User: The target is a bacterial globin domain-containing protein.

Target sequence: MLSQKSIDIVKSTAPILKQNGLQITNKMYEIMFSNHPEVKEKFDMSAQADGSQPARLASAIYNYASKIDDLSALKPMVERIANRHVQTHVLPEEYSIVGSSLLQAMQDILGEVITDEVMAAWTEAYQALSDIFIAREHDIYQEQKSVIAP

Starting minibinder: MSPDYREEYRELIEDLRRYVEDPSEEAREELEVALFLFFLDAVLSGDPGAFEAYQEFARELDRAQ

Co-folded model of the target and the binder:
């Protein structure tokens, strides 16, 4: 469960991430494509065009952390995304593709502002979000196994 | 063949239209969360069309501010 300390840290640091959002997102794509060349190949045209929208990624994690107990507005979207991830065989460890790249980009761009404590808080926040998807995807997979038994 | 992201994108566009016509902090926060989830979906599913749609939507949201 996401701690109140981590929520407070995420809330207090989100504005400076937003202010530096263009640089953070560009760095995130650089890190992600370097670590996952197969992803880069699929997105080359899109990545060249994207210089514009980093702040919202960091802010979305903060807004989610503030409302973790009430996801009613997002439940249909979570359900549809989870089903799509099962159908495309997304593995639980693959959530780190996005999470680790974003977190490393924050540290690379903001340096000493991203202390160990700040990094731990954002890491916990992302894990709380991805665990919602991973748990739902696991349940969907189990349902499919019970229907498709030979 | 990858499952189709277009239903999610249509819903994001509808949410943006509602936000523009009736702005609120709550509506903006929900839209920002939905945008991040769409990005996560696009990257993990490996769908370049979804990723391009994410970038287009993010630009539109920025202009709506």
């Amino acid at each position: 469960m996401l701690s109140q300390k981590s929520i407070d840290i995420v809330k207090s640091t989100a504005p400076i991430l937003k202010q530096n959002g263009l640089q953070i997102t560009n760095k995130m794509y650089e890190i992600m494509f370097s670590n996952h060349p197969e992803v880069k190949e699929k997105f080359d045209m899109s990545a060249q065009a994207d210089g514009s929208q980093p702040a919202r990624l960091a802010s979305a994690i903060y807004n989610y952390a503030s409302k973790i107990d009430d996801l009613s507005a997002l439940k249909p979207m979570v359900e549809r995304i989870a089903n799509r991830h099962v159908q495309t065989h997304v593995l639980p460890e693959e959530y780190s593709i996005v999470g680790s790249s974003l977190l490393q980009a924050m540290q690379d761009i903001l340096g000493e502002v991203i202390t160990d404590e700040v990094m731990a808080a954002w890491t916990e926040a992302y894990q709380a979000l991805s665990d919602i998807f991973i748990a739902r995807e696991h349940d969907i997979y189990q349902e499919q196994k019970s229907v498709i038994a030979p | 063949m990858s499952p189709d992201y277009r239903e999610e994108y249509r819903e994001l566009i509808e949410d943006l239209r509602r936000y523009v016509e009736d702005p609120s902090e709550e509506a903006r926060e929900e839209l920002e969360v939905a945008l991040f989830l769409f990005f996560l979906d696009a990257v993990l599913s490996g769908d370049p069309g979804a990723f391009e749609a994410y970038q287009e939507f993010a630009r539109e949201l920025d202009r709506a501010q």

The structures and binding outcomes here are all a computer model's predictions, not measurements.

The first trial is L37M/D62G. Leu37, in the binder's second helix, rests against the target's Met77, Leu129 and Phe133, while Asp62, in the third, forms a salt bridge with its Arg56. What happens?

Expert: The pair is predicted to impair binding, so the starting design remains the baseline. Met37 reaches the target's Leu74 but leaves Leu129, and Gly62 hardly meets Arg56. Losing the salt bridge is a plausible cost, though either mutation could be responsible.

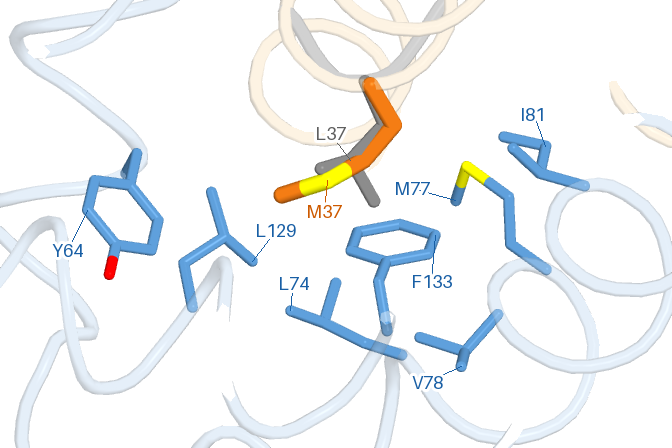
L37M among the target's Met77, Leu129 and Phe133, with the old side chain gray, the new one orange and target residues blue. Only one of the repeated predictions is pictured each time, with dashes for its possible hydrogen bonds; the text follows the consensus of the predictions, so the two can differ.

User: What about E30K/D62M? Glu30, in the second helix, only grazes the target's Ala73 and Leu74, and Asp62 pairs with Arg56.

Expert: The modelled interaction gets much weaker, with no reliable pose from which to read contacts. Methionine, like glycine, cannot pair with the positive Arg56, which hints that the acid at 62 matters. The charge reversal at 30 may also contribute.

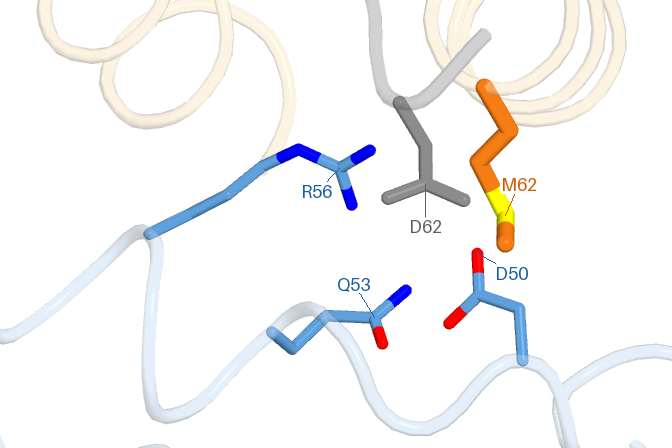
D62M with the target's Asp50, Gln53 and Arg56.

User: Next is E32Y/A58G. The second helix's Glu32 makes a salt bridge with the target's Arg56, and the third helix's Ala58 lies against its Gln53.

Expert: This is predicted to improve binding and becomes the baseline. Tyr32 gives up the bridge and lies across the target's Ser59, Ala60 and Asn63, while the backbone of Gly58 hydrogen-bonds to Arg56. Removing a methyl group may let the third helix approach Arg56, but the two contributions cannot be separated.

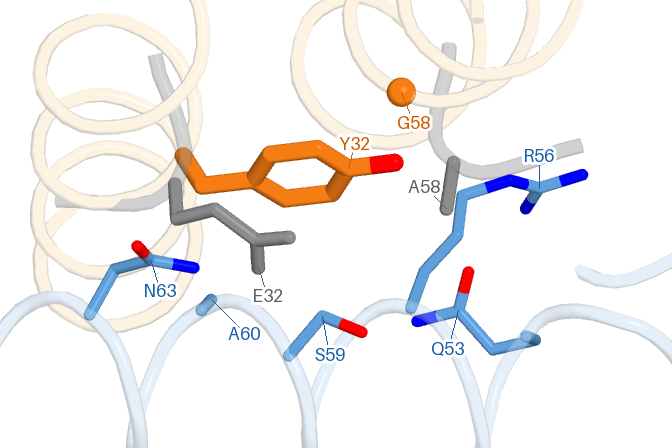
E32Y and A58G beside the target's Arg56, Ser59, Ala60 and Asn63.

User: How does L37W/V43M fare? Both are in the second helix, with Leu37 against the target's Leu74, Met77, Leu129 and Phe133, and Val43 against its Met32, Val39 and Val98.

Expert: Predicted binding falls sharply, and the binder has no dependable placement. Both replacements keep the hydrophobic character but add bulk, so one or both probably overfill a snug site.

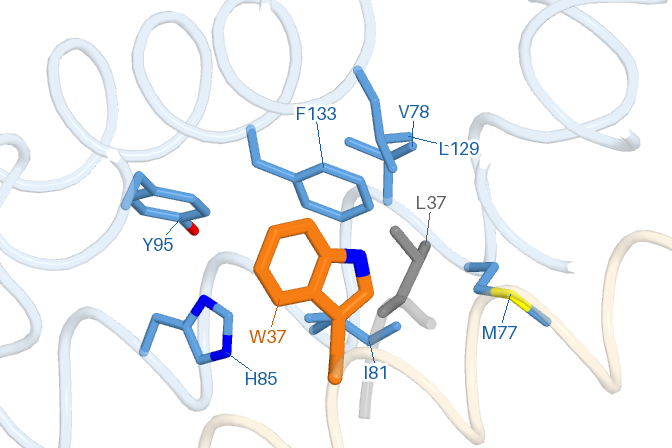
L37W amid the target's Met77, Ile81, Leu129 and Phe133.

User: And E30A/G58Q? The binder's Glu30 just brushes the target's Lys67, and Gly58 has its backbone hydrogen bond to Arg56.

Expert: The modelled interaction weakens. Ala30 has no lasting contact, and Gln58 leans on Arg56 without the backbone bond. The binder's Phe39 also loses the target's Phe43 and Val98. This fits the idea that position 58 has little room, although Ala30 could share the blame.

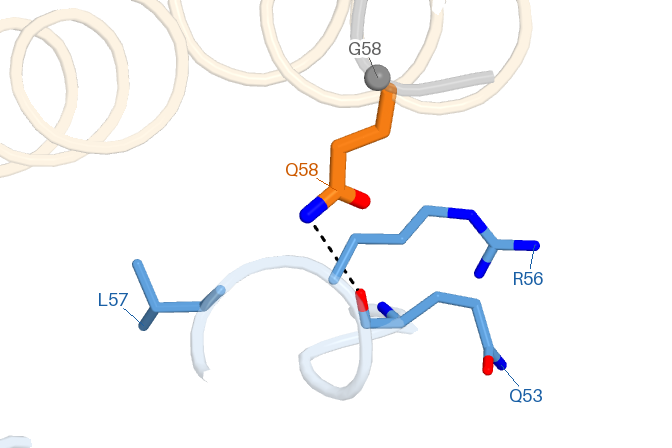
G58Q near the target's Gln53, Arg56 and Leu57.

User: Then comes Y5W/V33T. Tyr5, in the first helix, touches and hydrogen-bonds to the target's Arg84. Val33, in the second, sits against its Asn63 and Leu74.

Expert: These mutations are predicted to impair binding. Trp5 scarcely reaches Arg84, and Thr33 trades its neighbours for the target's Tyr64. Tryptophan lacks tyrosine's hydroxyl, while threonine brings one to a partly oily site, and either could explain the decline.

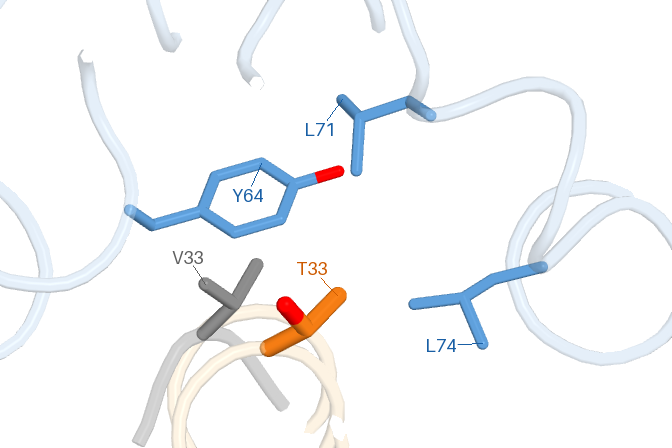
V33T with the target's Tyr64, Leu71 and Leu74, the old binder overlaid on the new pose.

User: What does L35M/F39L do? In the second helix, Leu35 contacts the target's Arg56 and Ala60, and Phe39 nestles among its Met28, Tyr29, Met32, Phe43, Leu57 and Val98.

Expert: The modelled interaction becomes far weaker, and no trustworthy pose emerges. Leucine may be too small to fill the pocket occupied by Phe39's ring, though the more flexible methionine at 35 could hurt too.

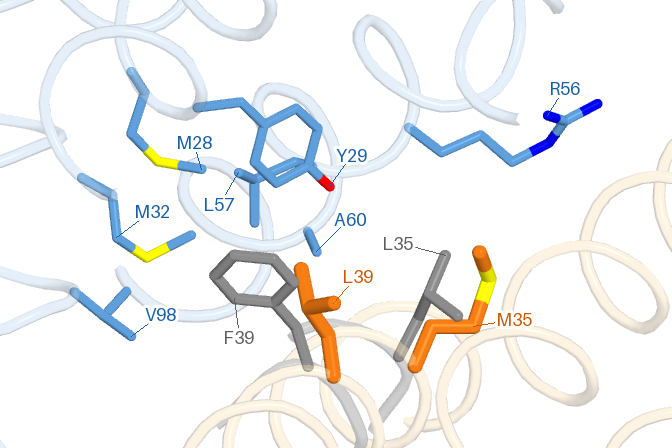
F39L and L35M with the target's Met28, Tyr29, Arg56, Leu57 and Ala60.

User: Consider A34G/Y54F. Ala34, in the second helix, touches the target's Met77. Tyr54, in the third, lies against its Gln53 and hydrogen-bonds to it.

Expert: Binding is predicted to suffer. Gly34 nearly loses Met77, and Phe54 rests on Arg56 with no bond to Gln53. The missing hydroxyl may matter, as may glycine's tendency to loosen a helix, and the binder's Phe39 does slip away from the target's Met32 and Val98.

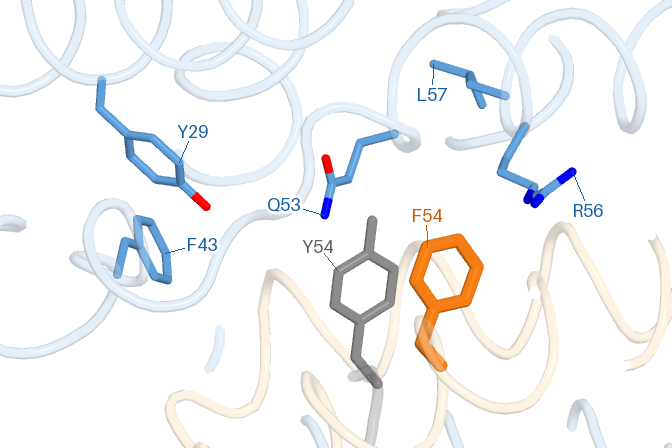
Y54F near the target's Gln53, Arg56 and Leu57.

User: What about E8Q/A64Q? The first helix's Glu8 has a salt bridge to the target's Arg84 and a backbone hydrogen bond with its Arg80. Ala64, at the end of the third helix, has no persistent target contact.

Expert: The result is a weaker modelled interaction. Gln8 still touches Arg80 but makes neither bond, and Gln64 stays off the target. The likelier cause is the loss of negative charge beside two arginines.

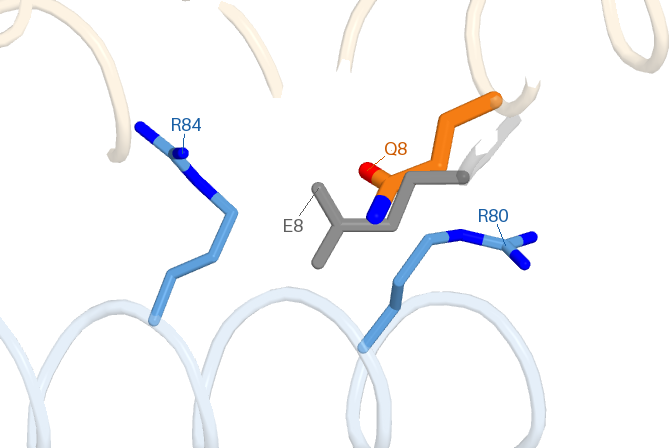
E8Q facing the target's Arg80 and Arg84.

User: Next, L35Y/F38Y, both in the second helix. Leu35 sits against the target's Arg56 and Ala60, and Phe38 against its Met77.

Expert: Together they are predicted to impair binding, despite new hydrogen bonds from Tyr35 to Arg56 and from Tyr38 to the target's Arg80. Tyr38 moves from Met77 to Ile81, the binder's Leu12 also leaves Met77, and its Tyr54 loses the bond to Gln53. Exposed hydrogen bonds compete with water and may not repay such disruption.

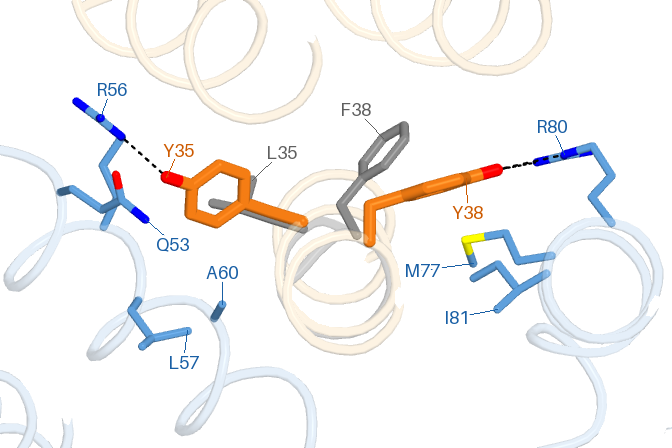
L35Y and F38Y with the target's Arg56, Ala60, Met77, Arg80 and Ile81.

User: And E29I/S45T? Near opposite ends of the second helix, Glu29 touches the target's Asn63 and Ser45 touches its Arg84.

Expert: The modelled interaction gets stronger, and both mutations join the baseline. Ile29 keeps Asn63 and adds Lys67, Thr45 only skims the target's His85, Thr88 and Val90, and the binder's Glu30 settles against Ala73. Isoleucine may suit the hydrocarbon stem of Lys67, but neither mutation is tested alone.

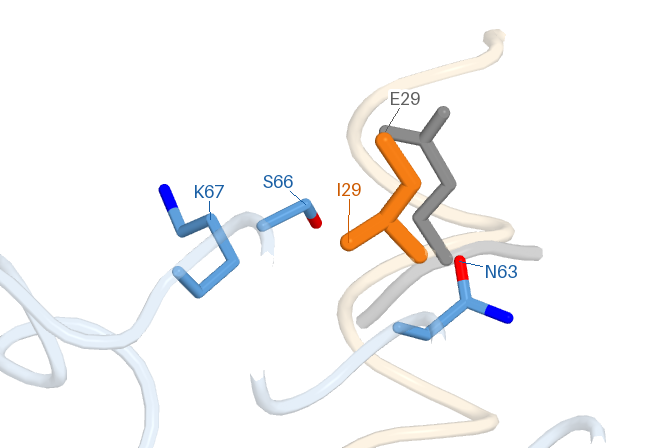
E29I beside the target's Asn63, Ser66 and Lys67.

User: How about E30Y/F51M? The binder's Glu30 now rests on the target's Ala73, and Phe51, in the third helix, meets its Phe43 and Ser46.

Expert: A large loss of binding is predicted. Tyr30 spreads over the target's Lys67, Ala73 and Leu74, while Met51 retains only Phe43. The binder's Glu8 also loses its salt bridge to Arg80. Giving up an aromatic pairing or an acid near Lys67 may be costly, but the contacts don't fully explain so steep a fall.

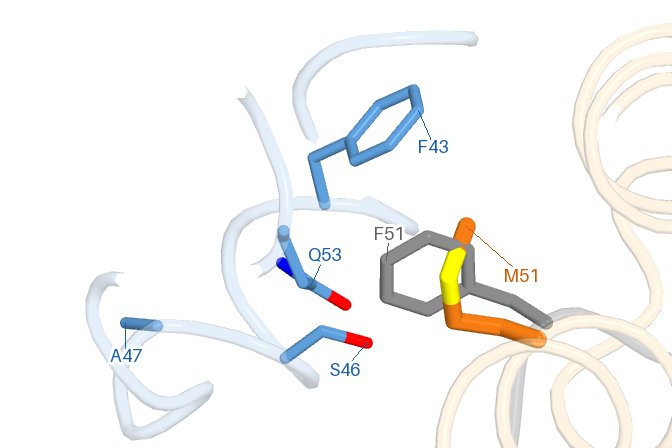
F51M near the target's Phe43, Ser46 and Gln53.

User: Then E8R/Y32E. The binder's Glu8 touches the target's Met77 and forms salt bridges with Arg80 and Arg84, while Tyr32 covers Ser59, Ala60 and Asn63.

Expert: This is predicted to impair binding severely. Arg8 brings a positive charge close to Arg84, and Glu32 makes only faint contact with tyrosine's partners. Repulsion in place of salt bridges is a likely cause, consistent with the milder decline when position 8 is neutral glutamine.

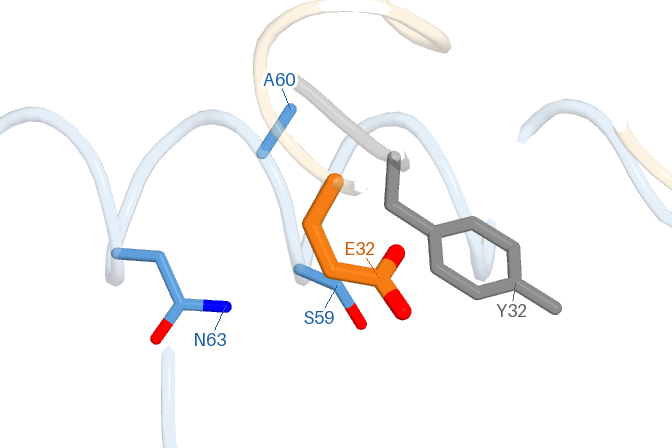
Y32E with the target's Ser59, Ala60 and Asn63.

User: What happens with P3L/Y32E? Pro3, in the binder's opening loop, makes no regular target contact, and Tyr32 again lies over the target's Ser59, Ala60 and Asn63.

Expert: The modelled interaction strengthens, making this the baseline. Leu3 lies against the target's Asn83 and Gln87, and its backbone hydrogen-bonds to Arg84, perhaps anchoring the loop. Glu32 now hydrogen-bonds to Ser59 and the backbone of Ala60 while touching Asn63. Since Y32E appears in both this trial and the previous one, the contrast points to E8R as harmful, P3L as helpful, or both.

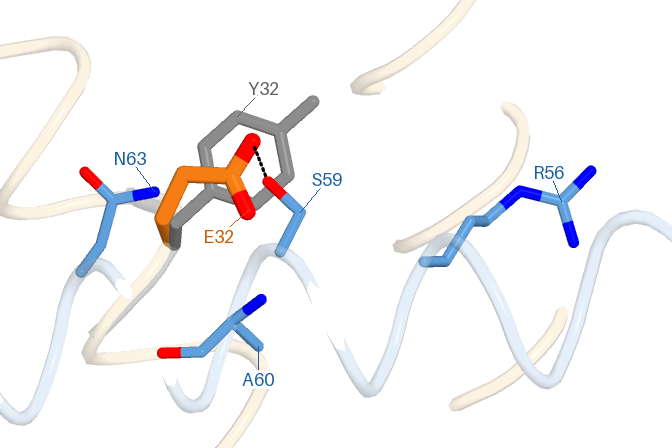
Y32E alongside the target's Arg56, Ser59, Ala60 and Asn63.

User: What about E26Q/R28N, early in the second helix? Glu26 forms a salt bridge with the target's Lys67, and Arg28 lightly brushes its Asn63.

Expert: Predicted binding drops steeply. Gln26 hardly reaches Lys67, Asn28 has no stable contact, and the binder's Leu3 and Glu11 lose the target's Gln87 and Arg80, respectively. The broken salt bridge may be responsible, and asparagine, a poor helix former, could also unsettle the helix.

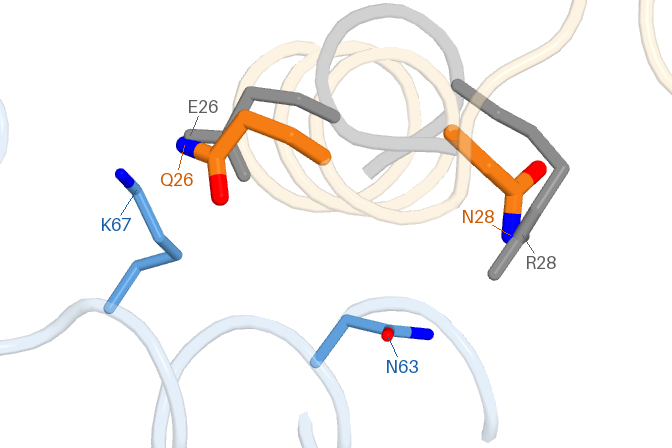
E26Q and R28N near the target's Asn63 and Lys67.

User: And R28N/L35K? The binder's Arg28 has that same faint contact with the target's Asn63, and Leu35 rests on Arg56 and Ala60.

Expert: The modelled interaction is much weaker, with no convincing pose. Lysine would replace a hydrophobic contact with a positive charge beside Arg56. However, R28N features in both this large loss and the previous one, so it remains a suspect too.

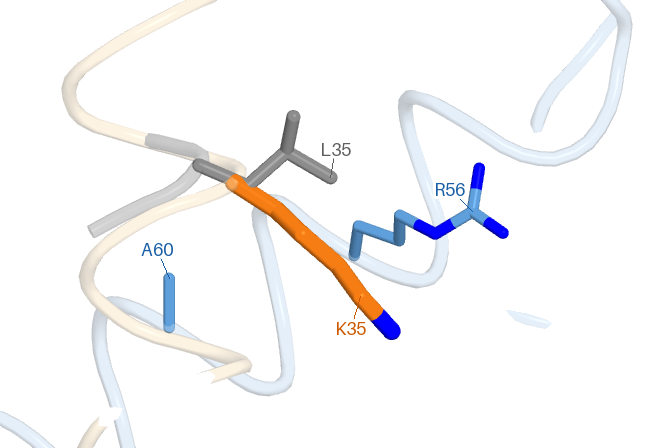
L35K with the target's Arg56 and Ala60.

User: Which design comes out best overall?

Expert: The baseline from the P3L/Y32E trial, which is predicted to bind far better than the start and has a confidently modelled interface. It carries P3L/E29I/S45T/A58G, with position 32 back at its original glutamate.

Its sequence is: MSLDYREEYRELIEDLRRYVEDPSEEARIELEVALFLFFLDAVLTGDPGAFEAYQEFGRELDRAQ

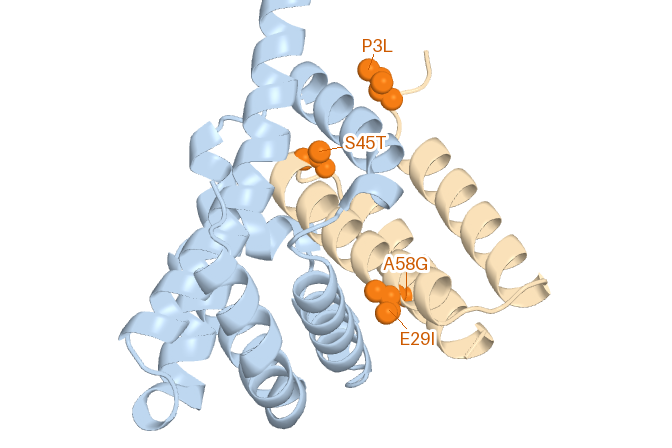
The whole final complex, with the target pale blue, the binder pale orange and side chains that differ from the start as orange spheres.

User: So what does this target want from a binder?

Expert: The predictions favor a closely fitted hydrophobic second helix, though paired mutations leave individual preferences uncertain. The binder's Phe39 fills the pocket by the target's Met28, Tyr29 and Leu57, and Leu37 meets Leu74, Met77, Leu129 and Phe133. Val33, Leu35, Phe38 and Val43 are best kept as they are. The binder's Phe36, Leu40 and Leu44 extend this face, and its Asp41 binds the target's Arg84 and His85, but these go untested.

Around that core, the predictions favor acids facing the target's positive residues: Glu8 at Arg80 and Arg84, Glu26 at Lys67, and Asp62 at Arg56. They also favor designs with leucine at 3, isoleucine at 29 and glycine at 58, while keeping Phe51 and the hydrogen-bonding Tyr54. Position 32 accepts glutamate or tyrosine.

They disfavor removing those acids, placing positive charges beside the target's arginines, resizing the core side chains, and putting glycine at 34 or asparagine at 28. Extra contacts alone do not ensure stronger predicted binding, especially when existing packing is lost.